The target is an antitoxin Xre/MbcA/ParS-like toxin-binding domain-containing protein from Rhodoferax koreense.

Target sequence: MFCDQPISRLARWIVDRKIVHLTWQSQVLVPGFQFLPQTACVRPVVQDLIGELGSIMDDWELTTWFALPNAWLGGRAPVDVLDCESHRVIQAARTAWFIARG

Starting binder sequence: SKPNRPLLFYLLGEDEEGGLSVVVALIFEGGKRIQPFKTQNISSKSLTKVQEVLEEDLSVEEAKEKIEEILEEDEKENQ

Predicted starting complex, target first:
Amino acid sequence: MFCDQPISRLARWIVDRKIVHLTWQSQVLVPGFQFLPQTACVRPVVQDLIGELGSIMDDWELTTWFALPNAWLGGRAPVDVLDCESHRVIQAARTAWFIARG
Amino acid sequence: SKPNRPLLFYLLGEDEEGGLSVVVALIFEGGKRIQPFKTQNISSKSLTKVQEVLEEDLSVEEAKEKIEEILEEDEKENQ
């Protein structure tokens, strides 16, 4: 699915804001945790999380949020539990959004 | 000040032969800083292995070591 033309598919997803990307030293970097390992499709929870947090976080802040320990996840980082506890990751994002608005 | 676990990034715009170019880097907690430790073209098979390592509950040092081994083996197989 993602095997032979990964660059063009990544560019399409960036344009459609289906994934986050970073600009670093004039290069475009795309965090890899956004994709399912076996199929290279975008993880559905990632699209949901961009919807929850994208209005209050830029792509760098989102990337950092995914990678940092999170109190609502028992000190685990969202990247570690994206697939197995996706509902909790979404709740953590909604909590962060509510606190930012509050 | 403390580094986070290593993350895999895809690097857009560098590849001429259909493989992915990737950067494996540390993101520092609280800052918007990337510290790369490996950049190379990578086959789809090796990319899957790197992604699997990044999903394990490993220390930063363990994850770096495993990822470096995967990338070195991929480089040997692809020259």

All structures here are predicted, and every binding outcome is computed from them rather than measured.

The first variant, E16K/Q35E, leaves computed binding about the same. Binder position 16 lies in a loop and position 35 in the third strand, and neither makes steady contact with the target before or after, which probably explains why the changes in charge matter so little. The starting design remains the best so far.

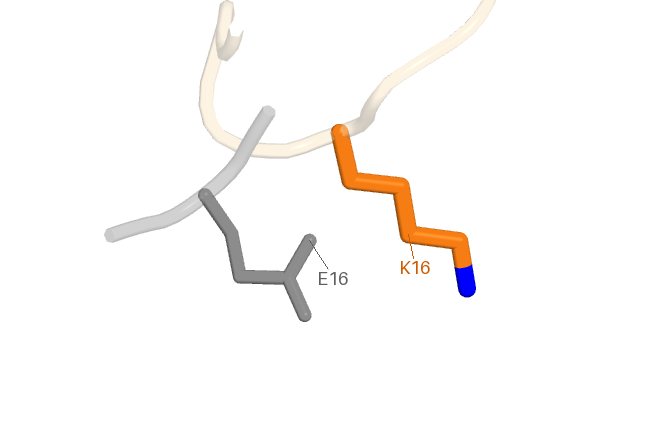
E16K, with the old binder laid onto the new pose, the old side chain gray and the new one orange; target residues, blue in these close-ups, are too distant to be drawn. These views use one predicted model apiece and draw its polar contacts as dashes; the text follows the consensus of the predictions, so the two can differ.

G13K/K32R, two loop edits, is predicted to strengthen binding. The binder's Lys32 lies against target Trp60 and forms a salt bridge with Asp58. Arg32 keeps both contacts and adds a bridge to target Glu61, as its broad guanidinium group can serve two acids. Binder Lys13, like the glycine it replaces, only grazes target Ile7. The arginine is the likelier contributor, though it is not tested alone, and both edits are carried forward.

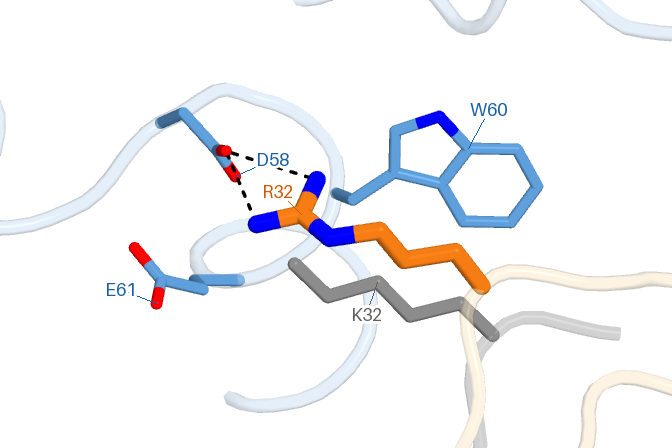
K32R with target Asp58, Trp60 and Glu61.

With Y10I/I34L, predicted binding is essentially unchanged. In the binder's first strand, Ile10 keeps the tyrosine's backbone hydrogen bond to target Val30 and its packing against Phe2 and Phe35, losing only Gly32. In the loop, Leu34 sits against target Trp24 and Trp60, as isoleucine does. Both sites seem to accept these hydrophobic substitutes, but the edits are not kept.

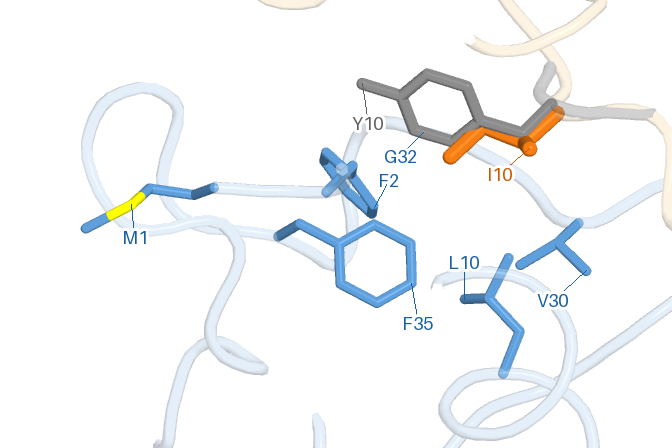
Y10I with target Met1, Phe2, Leu10, Val30, Gly32 and Phe35.

I34W/L54N sends computed binding sharply down, and no reliable pose emerges. The binder's Ile34 rests against target Trp24 and Trp60, where a third bulky indole may not fit. Binder Leu54, in the first helix, hardly reaches target Asp80, but asparagine there could destabilize the binder's own fold. Either edit could be responsible, and both are dropped.

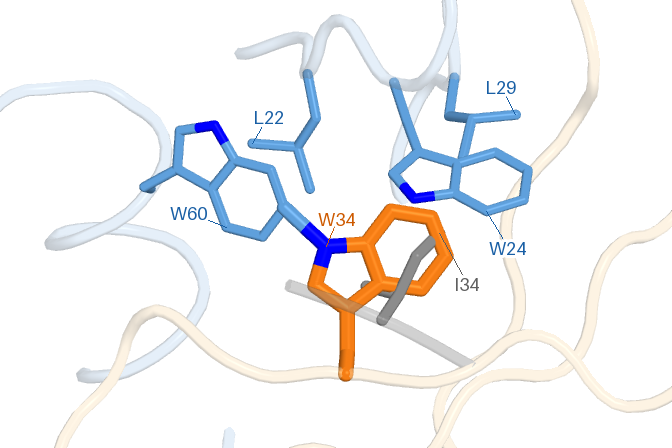
I34W with target Leu22, Trp24, Leu29 and Trp60.

Y10I/V23M/I34L/Q51M is expected to be a stronger binder. In the second strand, binder Met23 keeps valine's contact with target Leu29 and extends to Trp24. In the first helix, Gln51 only skims the target, whereas Met51 lies against its Phe2, Phe35 and Pro37, a nonpolar patch suited to a flexible hydrophobic chain. Binder Ile10 and Leu34 retain their contacts with target Phe2 and the two tryptophans, respectively. Since Y10I/I34L alone is neutral, one or both methionines probably make the difference. All four edits join the best design so far.

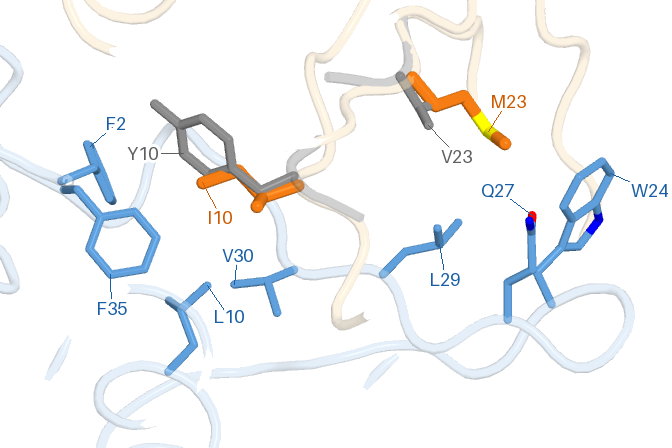
Y10I and V23M with target Phe2, Leu10, Trp24, Gln27, Leu29, Val30 and Phe35.

For R33E/D57G, the predicted effect is positive. The binder's loop residue Asp57 sits near target Asp80, and glycine removes that pairing of like charges. Binder position 33 only brushes target Trp24 and Trp60 as either arginine or glutamate. Relief of repulsion is a plausible reason for the gain, although the two edits are not separated. Both are retained.

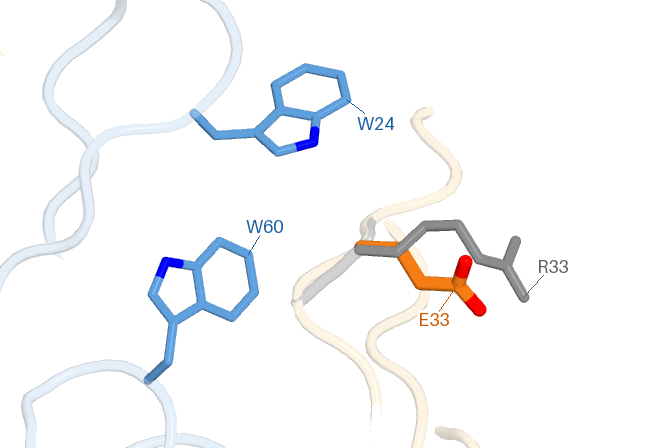
R33E with target Trp24 and Trp60.

E29L/L47F is predicted to weaken binding greatly, and the complex cannot be modelled with confidence. In the best design so far, the binder's loop residue Glu29 lies against target Leu68, and its helical Leu47 against target Phe2. More hydrophobic bulk might seem to suit both partners, so these contacts do not explain the loss. The variant is set aside.

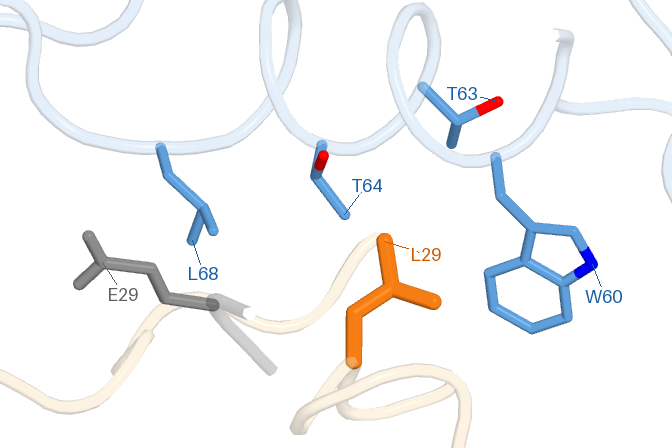
E29L, with the variant laid onto the earlier design's pose, near target Trp60, Thr63, Thr64 and Leu68.

Computed binding goes down with I10L/L34I. Binder Leu10 keeps the isoleucine's contacts with target Phe2, Leu10 and the Val30 backbone, and adds Phe35, while binder Ile34 still meets both target tryptophans. Elsewhere, binder Met51 loses target Phe2. The contacts offer no clear cause, though isoleucine's preference for strands may matter at position 10. Neither edit is kept.

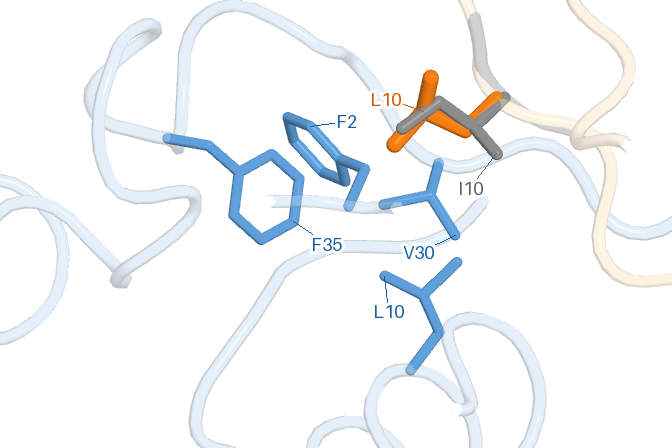
I10L with target Phe2, Leu10, Val30 and Phe35.

N4D/S44D has no appreciable predicted effect. Near the binder's N-terminus, Asp4 gives up the asparagine's faint contact with target Leu68. In the first helix, Asp44 meets target Met1, where serine only grazes Phe2 and Cys3. Neither new acid forms a salt bridge, and binder Thr48 loses its hold on target Pro37. The best design so far stands.

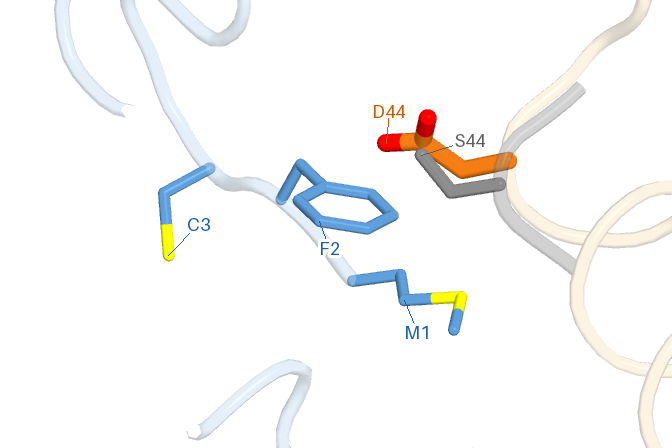
S44D with target Met1, Phe2 and Cys3.

R32K/M51N is expected to be a weaker binder. Binder Lys32 makes the same contacts that Arg32 has at this stage, with target Asp58 and Trp60. The short, polar Asn51, however, loses all of methionine's packing against target Phe2, Phe35 and Pro37, and its helix neighbors Leu47, Thr48 and Glu52 lose packing too. This loosening of the binder helix is the likelier cause, and the edits are discarded.

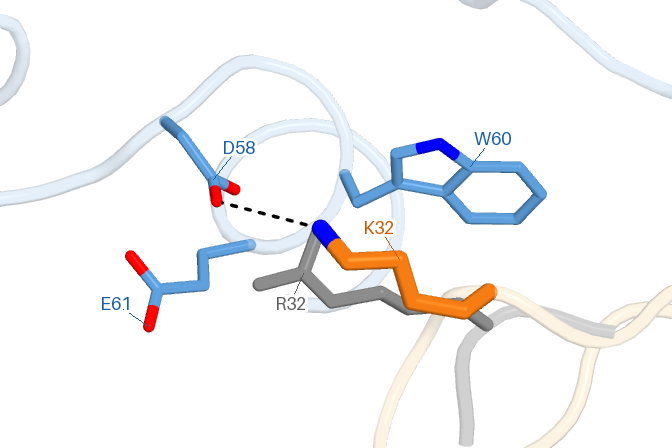
R32K with target Asp58, Trp60 and Glu61.

L20I/S44M makes computed binding go up. Binder Met44 settles against target Phe2, offering the ring a nonpolar partner where serine makes only a glancing contact. In the second strand, binder Ile20 gives up leucine's packing against target Phe2, Pro6 and Ile7, and merely skims Pro6. At the far end of the interface, binder Asn4 gains target Leu68 and Pro69. With contacts both won and lost, the source of the gain is uncertain. Both edits go forward.

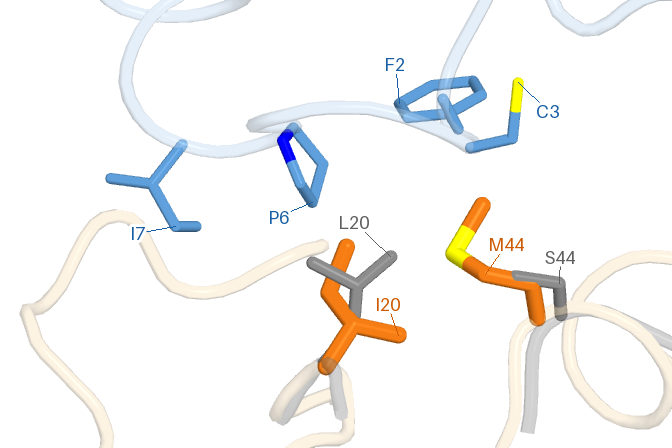
S44M and L20I with target Phe2, Cys3, Pro6 and Ile7.

The predicted effect of F9Y/M23F is strongly negative, leaving no dependable pose. The binder's first-strand Phe9 nestles among target Leu22, Leu29, Val30 and Pro31, where an added hydroxyl could be buried without a partner. Binder Met23 fits against target Trp24 and Leu29, where a rigid ring could crowd the site. Either might account for the loss, and neither is adopted.

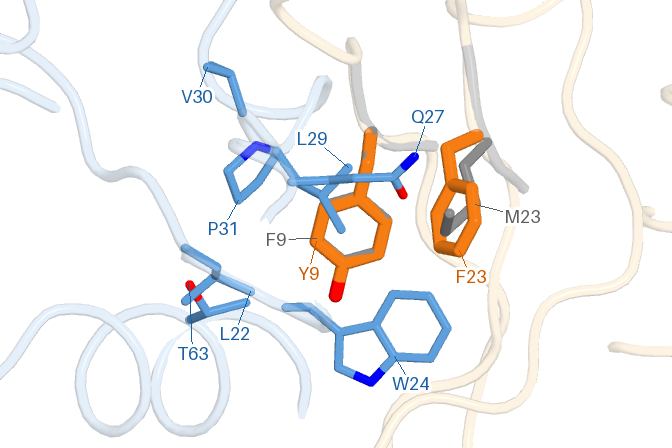
F9Y and M23F with target Leu22, Trp24, Gln27, Leu29, Val30, Pro31 and Thr63.

With I10S/L12S, computed binding falls steeply. Both serines keep the backbone hydrogen bonds to target Val30 and Val28. But binder Ser10 loses target Phe2 and Leu10, and Ser12, in the loop after the strand, loses target Ile7, Leu10 and Ala11, keeping only Val28. Strand pairing apparently needs the support of hydrophobic side chains covering this surface. The edits are not carried forward.

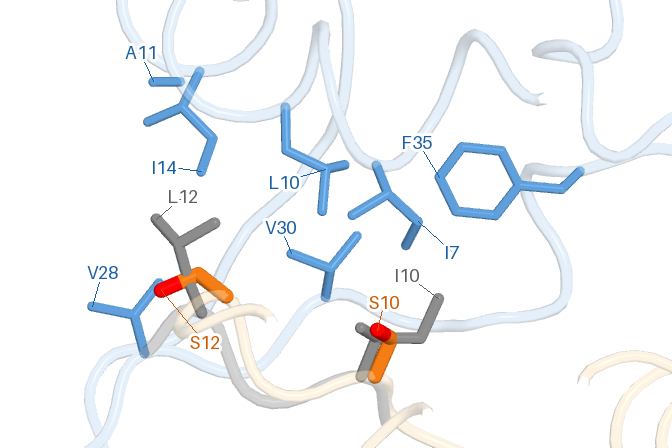
L12S and I10S with target Ile7, Leu10, Ala11, Ile14, Val28, Val30 and Phe35.

L12Y/E33A is predicted to weaken binding. Binder Tyr12 holds on to target Leu10, Ala11 and Val28, including the backbone hydrogen bond, but loses Ile7. A flat ring with a polar tip may fit this aliphatic patch less well than leucine. Binder Ala33 is as marginal to the target tryptophans as glutamate, though the lost charge could also contribute. The best design so far is unchanged.

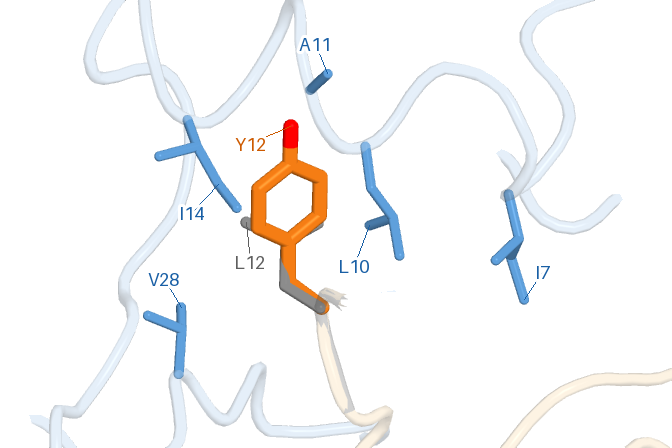
L12Y with target Ile7, Leu10, Ala11, Ile14 and Val28.

For L11N/T48I, computed binding goes down. In the first strand, binder Asn11 still touches target Leu29 and gains a hydrogen bond to Gln27, but it offers less nonpolar surface than leucine and is less suited to a strand. In the helix, binder Ile48 stays against target Pro37 while losing threonine's hydrogen bond to that residue's backbone. This pair is not kept.

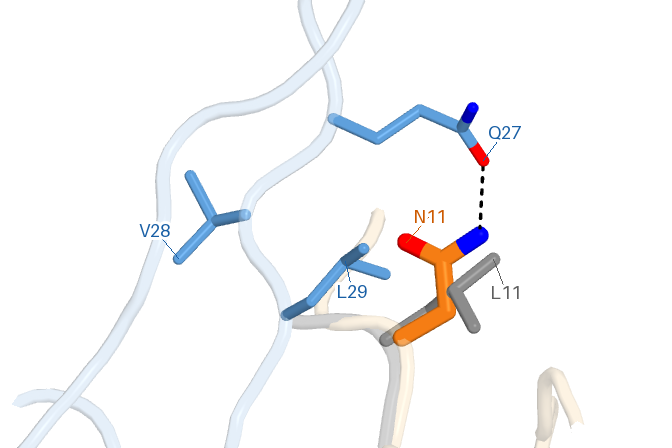
L11N with target Gln27, Val28 and Leu29.

P6L/T48I is expected to be a stronger binder. Binder Ile48 again gives up the hydrogen bond and presents a wholly nonpolar side chain to target Pro37. Binder position 6 has no steady target contact as either residue, but removing proline may let the first strand adjust, and binder Pro3 replaces Asn4 against target Pro69. Because both variants contain T48I, their difference points to a cost from L11N, a benefit from P6L, or both. P6L and T48I are carried forward.

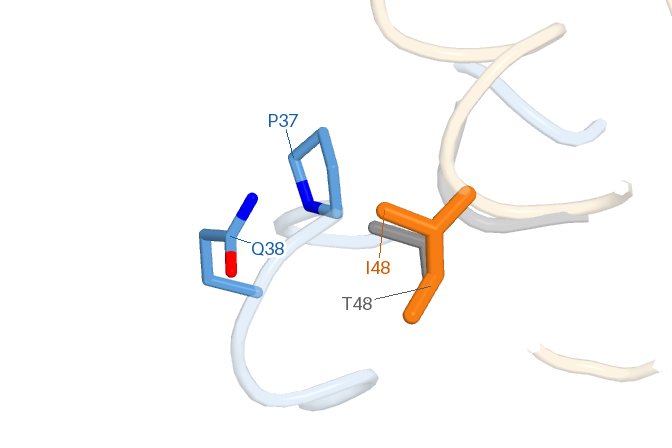
T48I with target Pro37 and Gln38.

F28L/M44W leaves predicted binding about level. Binder Trp44 keeps methionine's contact with target Phe2 and adds Pro6, while second-strand Leu28, like the phenylalanine before it, only grazes target Leu68. The site around position 44 seems to have room for a large ring, with no evident benefit in this pairing. The edits are not kept.

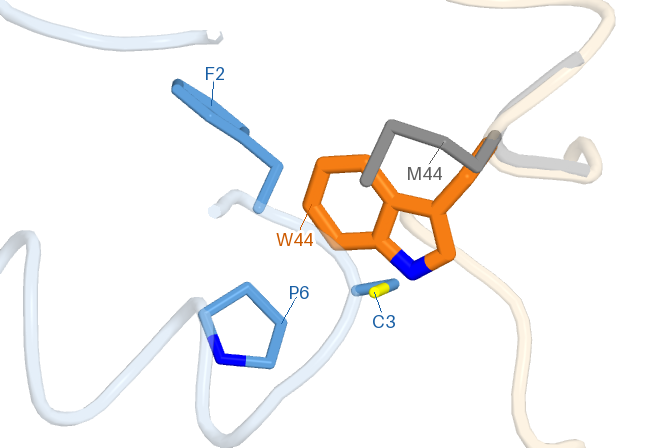
M44W with target Phe2, Cys3 and Pro6.

The best design overall is the one reached with P6L/T48I. It carries P6L/Y10I/G13K/L20I/V23M/K32R/R33E/I34L/S44M/T48I/Q51M/D57G, has a confidently modelled interface, and is predicted to bind far more strongly than the starting design.

Final binder sequence: SKPNRLLLFILLKEDEEGGISVMVALIFEGGRELQPFKTQNISMKSLIKVMEVLEEGLSVEEAKEKIEEILEEDEKENQ

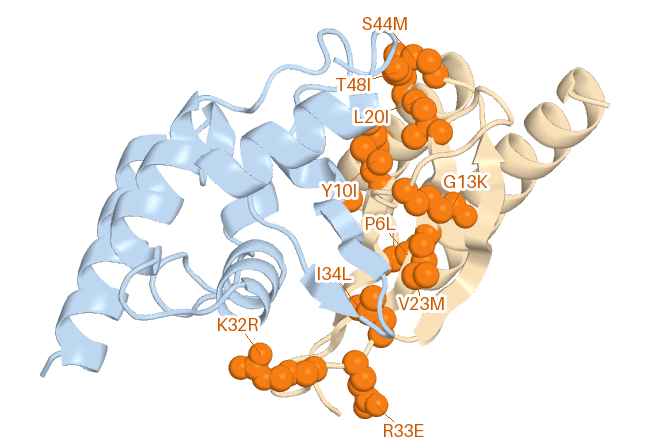
The whole final complex, with the target pale blue, the binder pale orange and side chains that differ from the start as orange spheres.

For this target, the predictions favor a binder strand whose residues 8, 10 and 12 form backbone hydrogen bonds with target Gly32, Val30 and Val28, surrounded by well-fitted hydrophobic side chains. On the binder, these are Leu7, Phe9, Ile10 (tyrosine is also tolerated), Leu11 and Leu12. Target Trp24 and Trp60 are best met by medium-sized nonpolar residues such as binder Met23 and Leu34. The binder's first helix does best presenting Met44, Leu47, Ile48 and Met51 to target Phe2, Phe35 and Pro37. Around the edges, the favored design pairs opposite charges: binder Arg32 with target Asp58, binder Arg5 with target Asp80, and binder Glu55 with target Arg43.

The predictions argue against small polar residues at binder positions 10, 11, 12 and 51, and against an acid at 57, near target Asp80. They also urge caution with new or larger aromatic side chains at 9, 12, 23, 34 and 47, and with E29L and L54N. Every edit was made alongside at least one other, so these preferences are inferences from combinations.